# Designing a minibinder against lumazine synthase

The surface this binder covers is a patch of helices and an adjoining loop, where oily side chains lie among charged ones. It belongs to 6,7-dimethyl-8-ribityllumazine synthase from Thermococcus gammatolerans, an enzyme of riboflavin biosynthesis.

Target sequence: MEVRTVEGGFIGKGLRMGVVVARFNDLLTGELLKGALDCFERHGVEEVDVVKVPGSFEIPLVAKKMAESGRYDAVLALGAVVRGETKHFDLVANEVAKGVANVSLDTGVPVIFGVITVEDELQGFNRAGVKSNKGFEYAMAALEMADLMRKMEE

Starting binder: SNEEYRENLKRIILKIYKKIDKLKRRLENGESDEDEEENYDPEGLKRRIAQLEKIARILIQMYEQQ

Structure prediction before any mutation:
């Protein structure tokens, strides 16, 4: 039995990346964006568009517009949901995740779901800036998926 | 690295103080700004400032222990 494995790499040169980032919880989402842009820069991405939206709920609409534009090899969606902001903060995050997944399937453009859900802002800072940066990790996934899709078209 | 951890803490503490200063000016001036999805709420601003001051104290303690 012969096995062929196809994997995306992390070379960003020649890739065009889109980012949609929520302003709500801006201290956290700003750190996510910083980590993502650091990742893209370190991996040679030369073109990044950043689109800001009021909150995480507005992400899927803008992600779809970006994905449909044909301008991007991948789109990264960044947001933060902190417990107590709504009665149903889990439901908000789930609806955004479903919307983002649908955009990817509908358009064939990878849309990375980079919305953190945390119990409080301190937990948020530990995951985005202090101890690590999930934005960097999400950007790594965007690079990998962009490259994987290119390889699948060969 | 431990150096990156300390630099991250310092950067985030400074961002939090910058936000606190912005909120204190809104409280003093009675102004809304580009973040005005909400009506002016001085008690909400006071609560937010207190929350951020608490977070900053915790982060400063973490910084000083390194």
């Amino acid at each position: 039995m012969e096995v062929r494995t196809v994997e995306g790499g992390f070379i960003g040169k020649g890739l065009r990346m889109g980012v949609v980032v929520a302003r709500f919880n801006d201290l956290l989402t700003g750190e996510l964006l910083k980590g993502a842009l650091d990742c893209f820069e370190r991996h040679g991405v030369e073109e990044v568009d950043v689109v800001k939206v009021p909150g995480s709920f507005e992400i899927p609409l803008v992600a779809k517009k970006m994905a449909e534009s044909g301008r991007y090899d991948a789109v990264l969606a960044l947001g933060a949901v902190v417990r107590g902001e709504t009665k149903h903060f889990d439901l908000v995050a789930n609806e955004v995740a479903k919307g983002v997944a649908n955009v990817s399937l509908d358009t064939g453009v990878p849309v990375i779901f980079g919305v953190i859900t945390v119990e409080d802002e301190l937990q948020g800072f530990n995951r985005a800036g202090v101890k690590s940066n999930k934005g960097f990790e999400y950007a790594m996934a965007a690079l990998e998926m962009a490259d994987l899709m290119r390889k699948m078209e060969e | 690295s431990n150096e990156e951890y300390r630099e991250n803490l310092k950067r985030i503490i400074l961002k939090i103080y910058k936000k606190i200063d912005k909120l204190k000016r809104r409280l003093e001036n009675g102004e809304s700004d580009e973040d005005e999805e909400e009506n002016y709420d001085p008690e909400g601003l006071k609560r937010r400032i207190a929350q951020l001051e608490k977070i900053a104290r915790i982060l400063i303690q973490m910084y000083e222990q390194q």

On the target, helices contribute Asp26, Leu27 and Glu31, along with Glu121, Leu122, Phe125 and Asn126, and the loop adds Gly129, Val130 and Lys131. The binder, 66 residues long, meets them with two helices. All structures and outcomes here are computed, with each design judged at its predicted interface and nothing measured. Each step is compared with the reference, meaning the best design so far.

Step 1. What happens with Lys19→Arg in the binder's first helix and Ile58→Thr in its second? Result: Predicted affinity rises, and both changes enter the reference. Arg19 keeps the lysine's salt bridge to the target's Asp26 and its contact with Leu27, while Thr58 lies against the target's Leu122 as isoleucine did. Arginine's broad, flat charged group may pair better with aspartate, but the partners are unchanged and the gain cannot be assigned to either change.

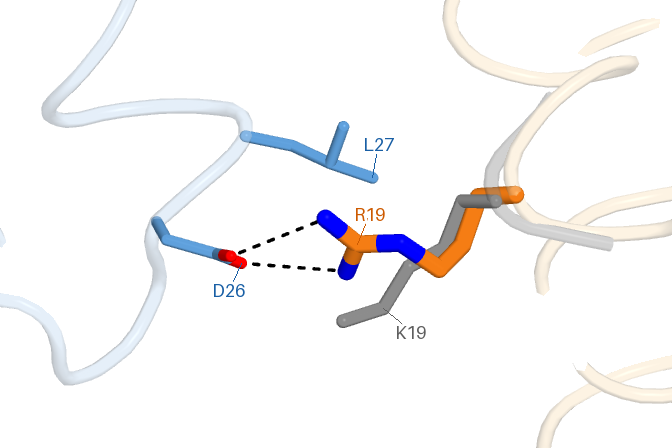
Lys19→Arg beside the target's Asp26 and Leu27, with the old side chain in gray, the new one in orange and target residues in blue. Only one of the repeated predictions is pictured each time, with dashes for its possible hydrogen bonds; some don't hold up in repeat predictions, and the text doesn't count them.

Step 2. Near the start of the first helix, what do Tyr5→Leu and Leu9→Tyr do together? Result: Predicted affinity holds about level, so the reference stays. Leu5 takes over the contacts with the target's Val130 and Lys131, and Tyr9 still rests on Val130. The binder's Asn8 also gains contact with Val130, including a hydrogen bond to its backbone. This loop seems to accept the ring and the aliphatic side chain in either order.

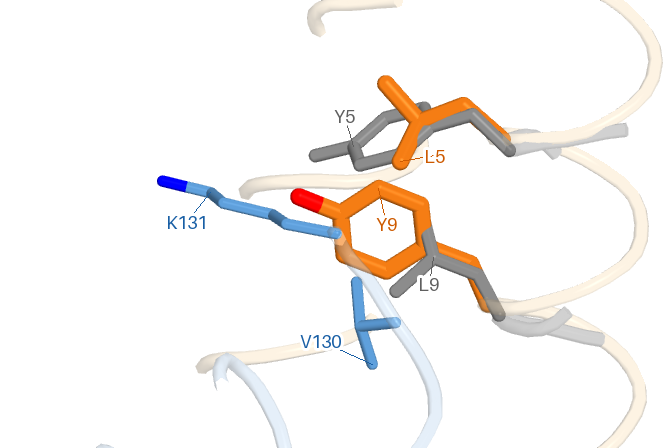
Tyr5→Leu and Leu9→Tyr with the target's Val130 and Lys131.

Step 3. How does the binder respond to Tyr5→Phe in the first helix and Arg48→Ser in the second? Result: The pair is expected to reduce affinity sharply and is dropped. The variant cannot be placed reliably on the target. In the reference, Tyr5 lies against the target's Val130 and Lys131, and Arg48 forms a salt bridge with Glu121. Phenylalanine removes only a hydroxyl, whereas serine gives up both charge and reach, so the lost bridge is the likelier cause.

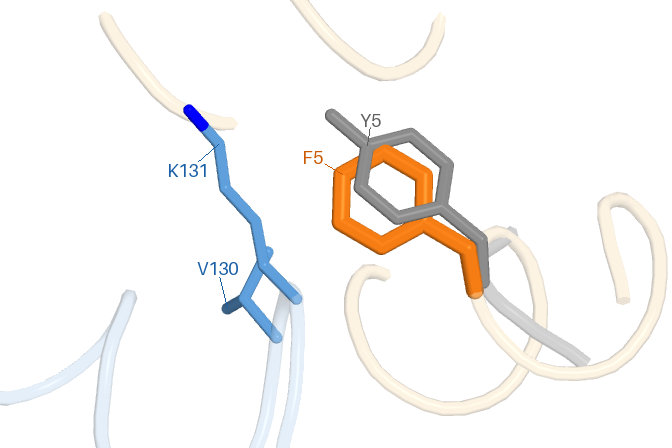
Tyr5→Phe, laid onto the earlier design's pose, near the target's Val130 and Lys131.

Step 4. What about Lys15→Leu alone, midway along the first helix? Result: This is predicted to stabilize the complex, and Leu15 joins the reference. Lysine formed a salt bridge with the target's Glu31; leucine instead nestles against Leu27 and Glu31. The binder's Asn8 also picks up the contact and backbone hydrogen bond with Val130. Since the binder's Arg11 already pairs with Glu31, covering nonpolar surface is probably worth more here than another positive charge.

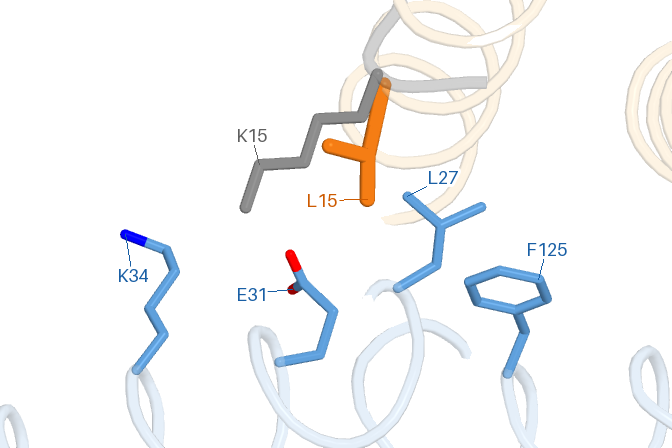
Lys15→Leu among the target's Leu27, Glu31, Lys34 and Phe125.

Step 5. What follows from Leu9→Phe and Ile12→Met in the first helix, with Glu37→Asp in the binder's loop? Result: Predicted affinity falls steeply, and none is kept. Phe9 still meets the target's Val130, Met12 touches Glu31, Phe125, Gly129 and Val130 just as isoleucine did, and position 37 has no steady partner before or after. These contacts do not explain the fall. A long, flexible methionine may fit less well, but it does not arrive alone.

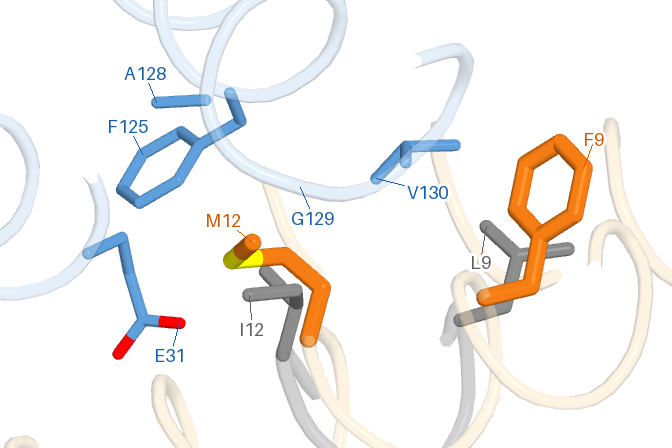
Ile12→Met and Leu9→Phe with the target's Glu31, Phe125, Ala128, Gly129 and Val130.

Step 6. Where do Arg11→Tyr and Ile12→Thr, neighbors in the first helix, take the design? Result: They are expected to hurt badly, and the reference stands. No dependable binding arrangement emerges. Tyrosine cannot reproduce Arg11's salt bridge to the target's Glu31, and threonine brings a hydroxyl to where Ile12 meets the nonpolar Phe125 and Val130. Either could be costly.

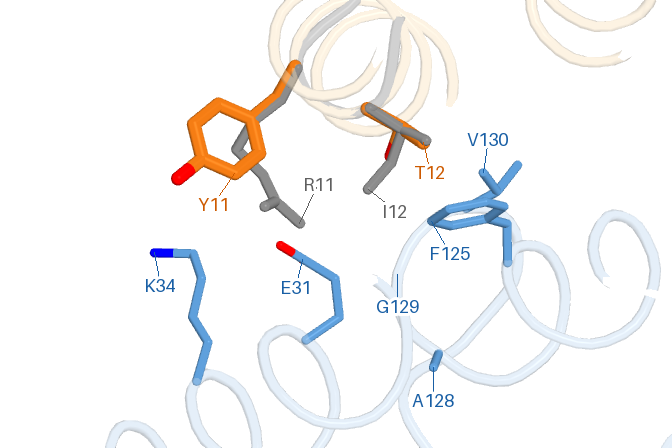
Ile12→Thr and Arg11→Tyr, laid onto the earlier design's pose, near the target's Glu31, Lys34, Phe125, Ala128, Gly129 and Val130.

Step 7. What is the effect of Asn8→His and Ile16→Phe, both in the first helix? Result: The changes are predicted to destabilize the complex severely and are discarded. The binder's position on the target becomes uncertain. In the reference, Asn8 hydrogen bonds to the backbone of the target's Gly129 and Val130, and Ile16 sits against Phe125. Histidine may miss the geometry of those bonds, or phenylalanine may be too bulky for its place.

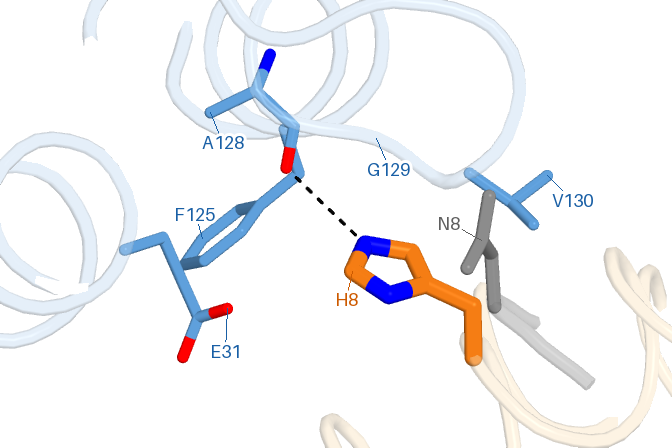
Asn8→His near the target's Glu31, Phe125, Ala128, Gly129 and Val130.

Step 8. Back in the middle of the first helix, what does Leu15→Pro do? Result: Predicted affinity falls, so leucine stays. Where Leu15 lay firmly against the target's Leu27 and Glu31, proline only grazes them and Lys34. The binder's Arg11 no longer sits close to the like charge of Lys34, but any relief is outweighed. Proline lacks the backbone hydrogen that a helix uses for bonding, so it probably strains the helix as well as covering less surface.

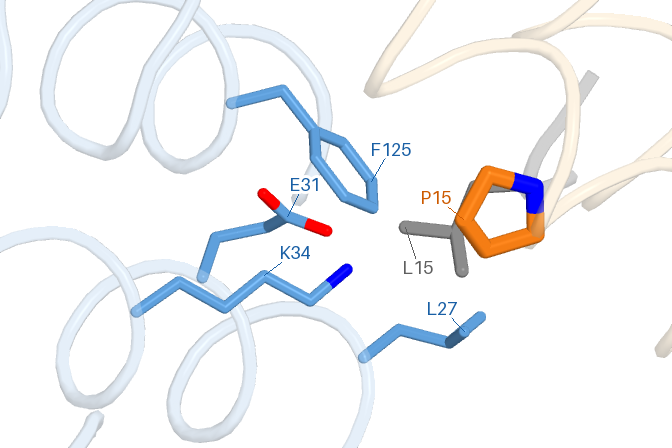
Leu15→Pro with the target's Leu27, Glu31, Lys34 and Phe125.

Step 9. And Asp21→Ala, farther along the same helix? Result: Predicted affinity is essentially unchanged, and the reference keeps Asp21. Neither side chain makes a lasting contact with the target. Alanine generally suits helices better than aspartate does, but no benefit shows at the interface.

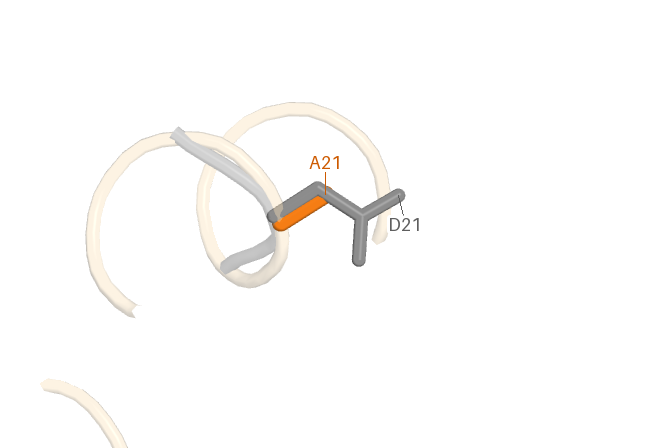
Asp21→Ala, with no target residue close enough to be drawn.

Step 10. What comes of Arg11→Tyr in the first helix when its companion is Ile55→Phe in the second? Result: A large drop in affinity is predicted, and both are set aside. The modelled binder has no trustworthy placement. Arg11's charge pairing with the target's Glu31 is again removed, while a rigid ring replaces the isoleucine that fits against Glu121 and Phe125. Tyr11 is shared with step 6, which casts suspicion on it without clearing Phe55.

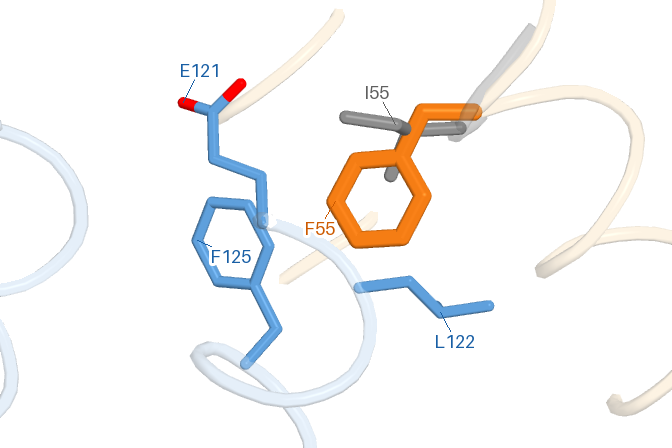
Ile55→Phe, laid onto the earlier design's pose, beside the target's Glu121, Leu122 and Phe125.

Step 11. What do Ile12→Val in the first helix and Leu59→Phe and Met62→Glu in the second add up to? Result: Together they are expected to enhance affinity, and all three pass into the reference. The smaller Val12 keeps the target's Phe125 and Val130 but lets go of Glu31 and Gly129. Leu59 reached only Leu122, whereas Phe59 also spreads over Phe125, Asn126 and Val130. Met62 merely brushed Asn126 and Val130, and Glu62 has no steady contact. The ring's wider coverage is a plausible source of the gain, perhaps with its companions making room, though no variant separates them.

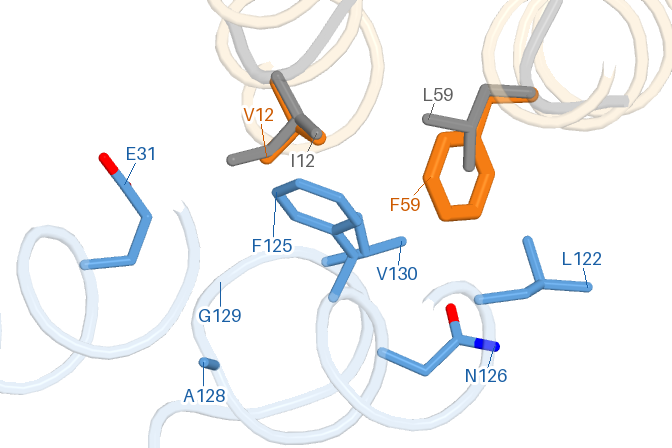
Ile12→Val and Leu59→Phe among the target's Glu31, Leu122, Phe125, Asn126, Ala128, Gly129 and Val130.

Step 12. How does Glu34→Val, in the binder's loop, compare? Result: It is expected neither to help nor to hurt, and is not adopted. Position 34 has no consistent contact with the target in either form, so the nonpolar valine presumably finds nothing there to cover.

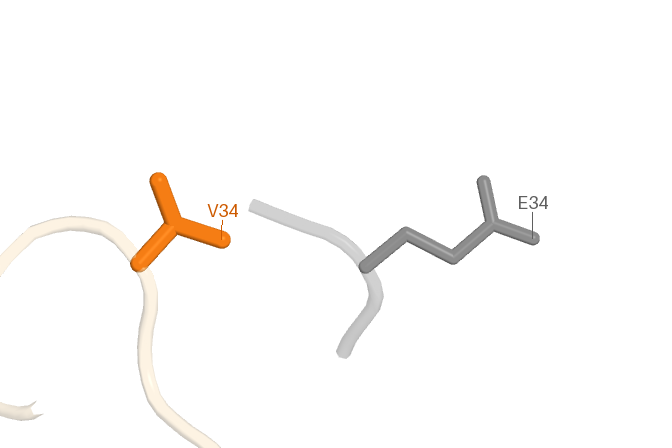
Glu34→Val, with the old binder laid onto the new pose and no target residue near enough to draw.

Step 13. What happens when the first helix takes Leu14→Lys, Tyr17→Gln and Arg26→Tyr? Result: Predicted affinity stays about where it was, and so does the reference. None of these binder positions engages the target steadily, before or after. Even on the helix that supplies much of the interface, the direction a side chain faces appears to decide how much it matters.

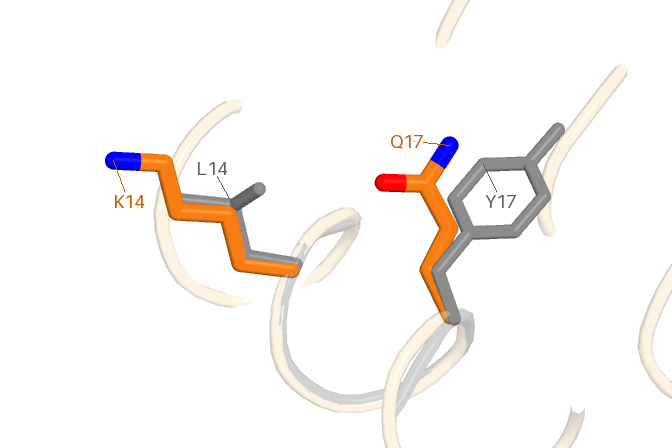
Leu14→Lys and Tyr17→Gln, with no target residue within drawing range.

Step 14. What of Val12→Leu and Ile16→Pro, a turn apart on the first helix? Result: Predicted affinity falls a long way, and neither is retained. Leu12 adds the target's Glu31 and Gly129 to valine's contacts, and the binder's Leu15 now reaches Phe125. But Pro16 loses isoleucine's hold on Phe125, and the binder's Phe59 parts from Asn126. A proline that both distorts the helix and vacates a nonpolar contact is the likelier culprit, though leucine may contribute.

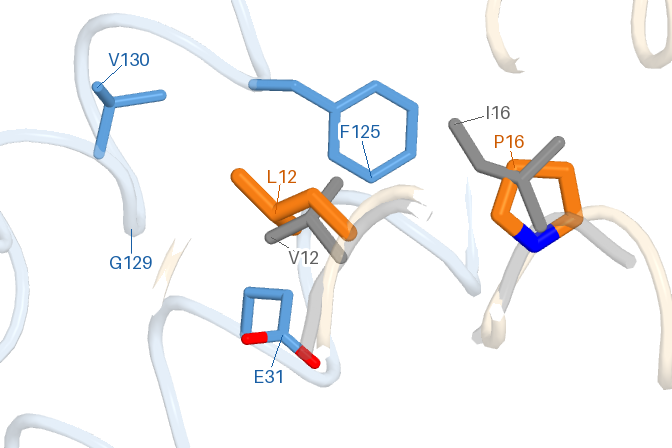
Val12→Leu and Ile16→Pro with the target's Glu31, Phe125, Gly129 and Val130.

Step 15. How do Asp35→Glu and Glu38→Asn in the binder's loop fare alongside Gln65→Ala at the end of the second helix? Result: The modelled complex is about as stable as before, and the reference is unaltered. Old and new residues alike lack steady contact with the target, which probably explains why their length and charge count for little.

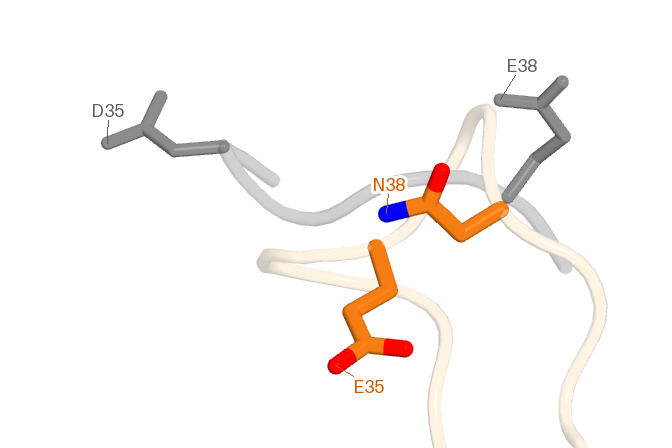
Asp35→Glu and Glu38→Asn, with the old binder laid onto the new pose and no target residue close enough to show.

Step 16. What do Arg11→Leu and Ile16→Thr in the first helix do with Phe59→Tyr in the second? Result: The set is expected to reduce affinity greatly and is left behind. The prediction settles on no convincing arrangement. Leucine cannot form Arg11's salt bridge to the target's Glu31, threonine is smaller and more polar than the Ile16 that meets Phe125, and tyrosine adds a hydroxyl to the ring covering Leu122, Phe125, Asn126 and Val130. Their shares of the loss cannot be told apart.

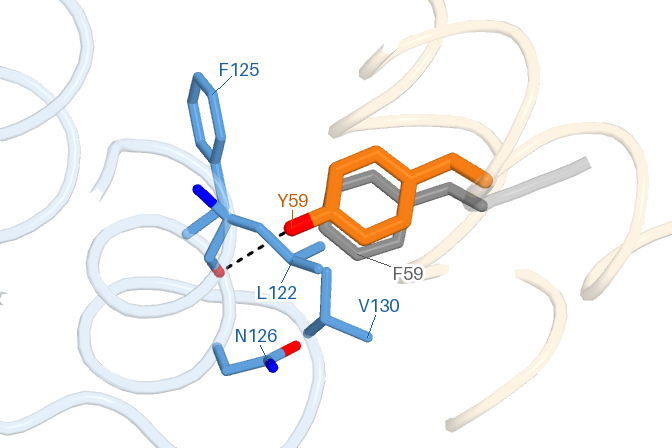
Phe59→Tyr with the target's Leu122, Phe125, Asn126 and Val130.

Step 17. What follows from Lys18→Asp in the first helix and Glu37→Val in the binder's loop? Result: There is no appreciable shift in predicted affinity, and the reference holds. Neither position keeps a target partner in either version, so even a charge reversal passes quietly. The binder's Phe59 loses touch with the target's Asn126, suggesting that this particular contact is dispensable.

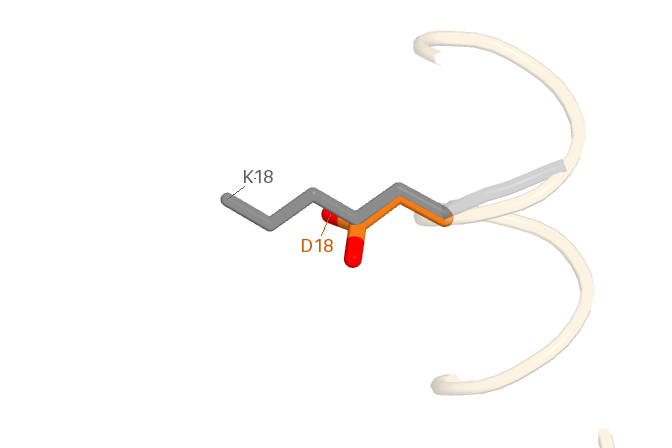
Lys18→Asp, with no target residue near enough to appear.

Step 18. What happens when Asp35→Glu and Glu37→Val are combined in the binder's loop? Result: Predicted affinity barely moves, and neither is taken up. As before, these positions make no stable contact with the target, consistent with a loop that lies outside the interface.

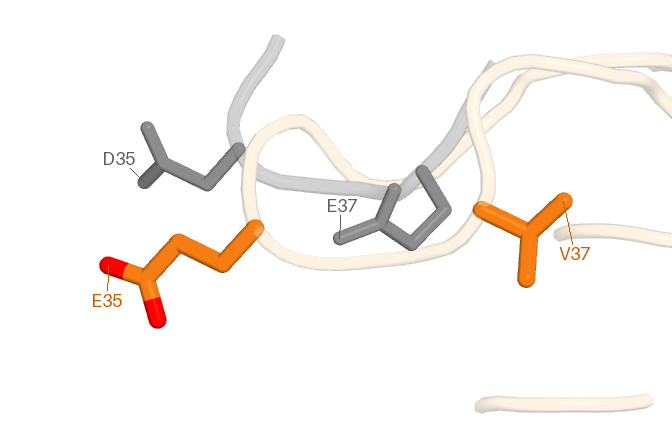
Asp35→Glu and Glu37→Val, with no target residue close enough to be drawn.

The best design overall is the reference from step 11, carrying Ile12→Val, Lys15→Leu, Lys19→Arg, Ile58→Thr, Leu59→Phe and Met62→Glu. Its predicted affinity is far above that of the starting binder, and its interface is modelled with confidence.

Final binder: SNEEYRENLKRVILLIYKRIDKLKRRLENGESDEDEEENYDPEGLKRRIAQLEKIARTFIQEYEQQ

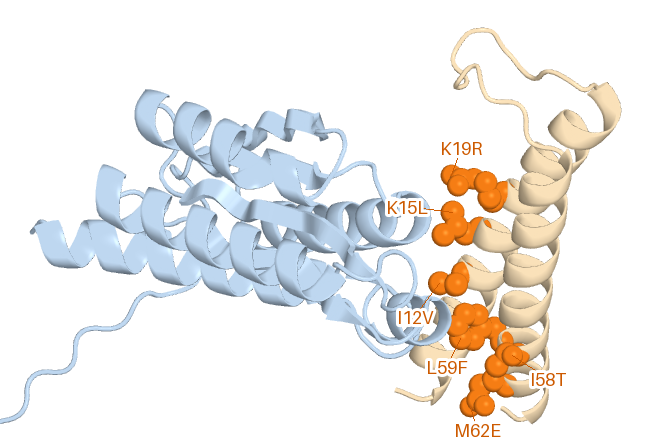
The whole final complex, with the target in pale blue, the binder in pale orange and side chains that differ from the start as orange spheres.

So what does this target want from a binder? The predictions favor a nonpolar center over the target's Leu122, Phe125 and Val130, supplied by compact, branched side chains at binder positions 12, 16 and 55 and a phenylalanine at 59, with threonine acceptable beside them at 58. At binder position 15 they favor leucine against the target's Leu27 and Glu31, the one gain traced to a single change.

Around that center, the favored design has positive charges facing the target's acids: Arg11 to Glu31, Arg19 to Asp26 and Arg48 to Glu121. The binder's Asn8 hydrogen bonds to the backbone of the target's loop, while Tyr5 and Leu9 cover Val130 and can trade residue types.

The predictions argue against proline in the contacting stretch of the first helix. They also warn against removing the charge at binder positions 11 or 48, placing threonine at 12 or 16, or adding bulk at 8, 12, 16 or 55, although each of these comes only in combination with other changes. Varying the binder's loop or other positions that make no contact offers little predicted gain.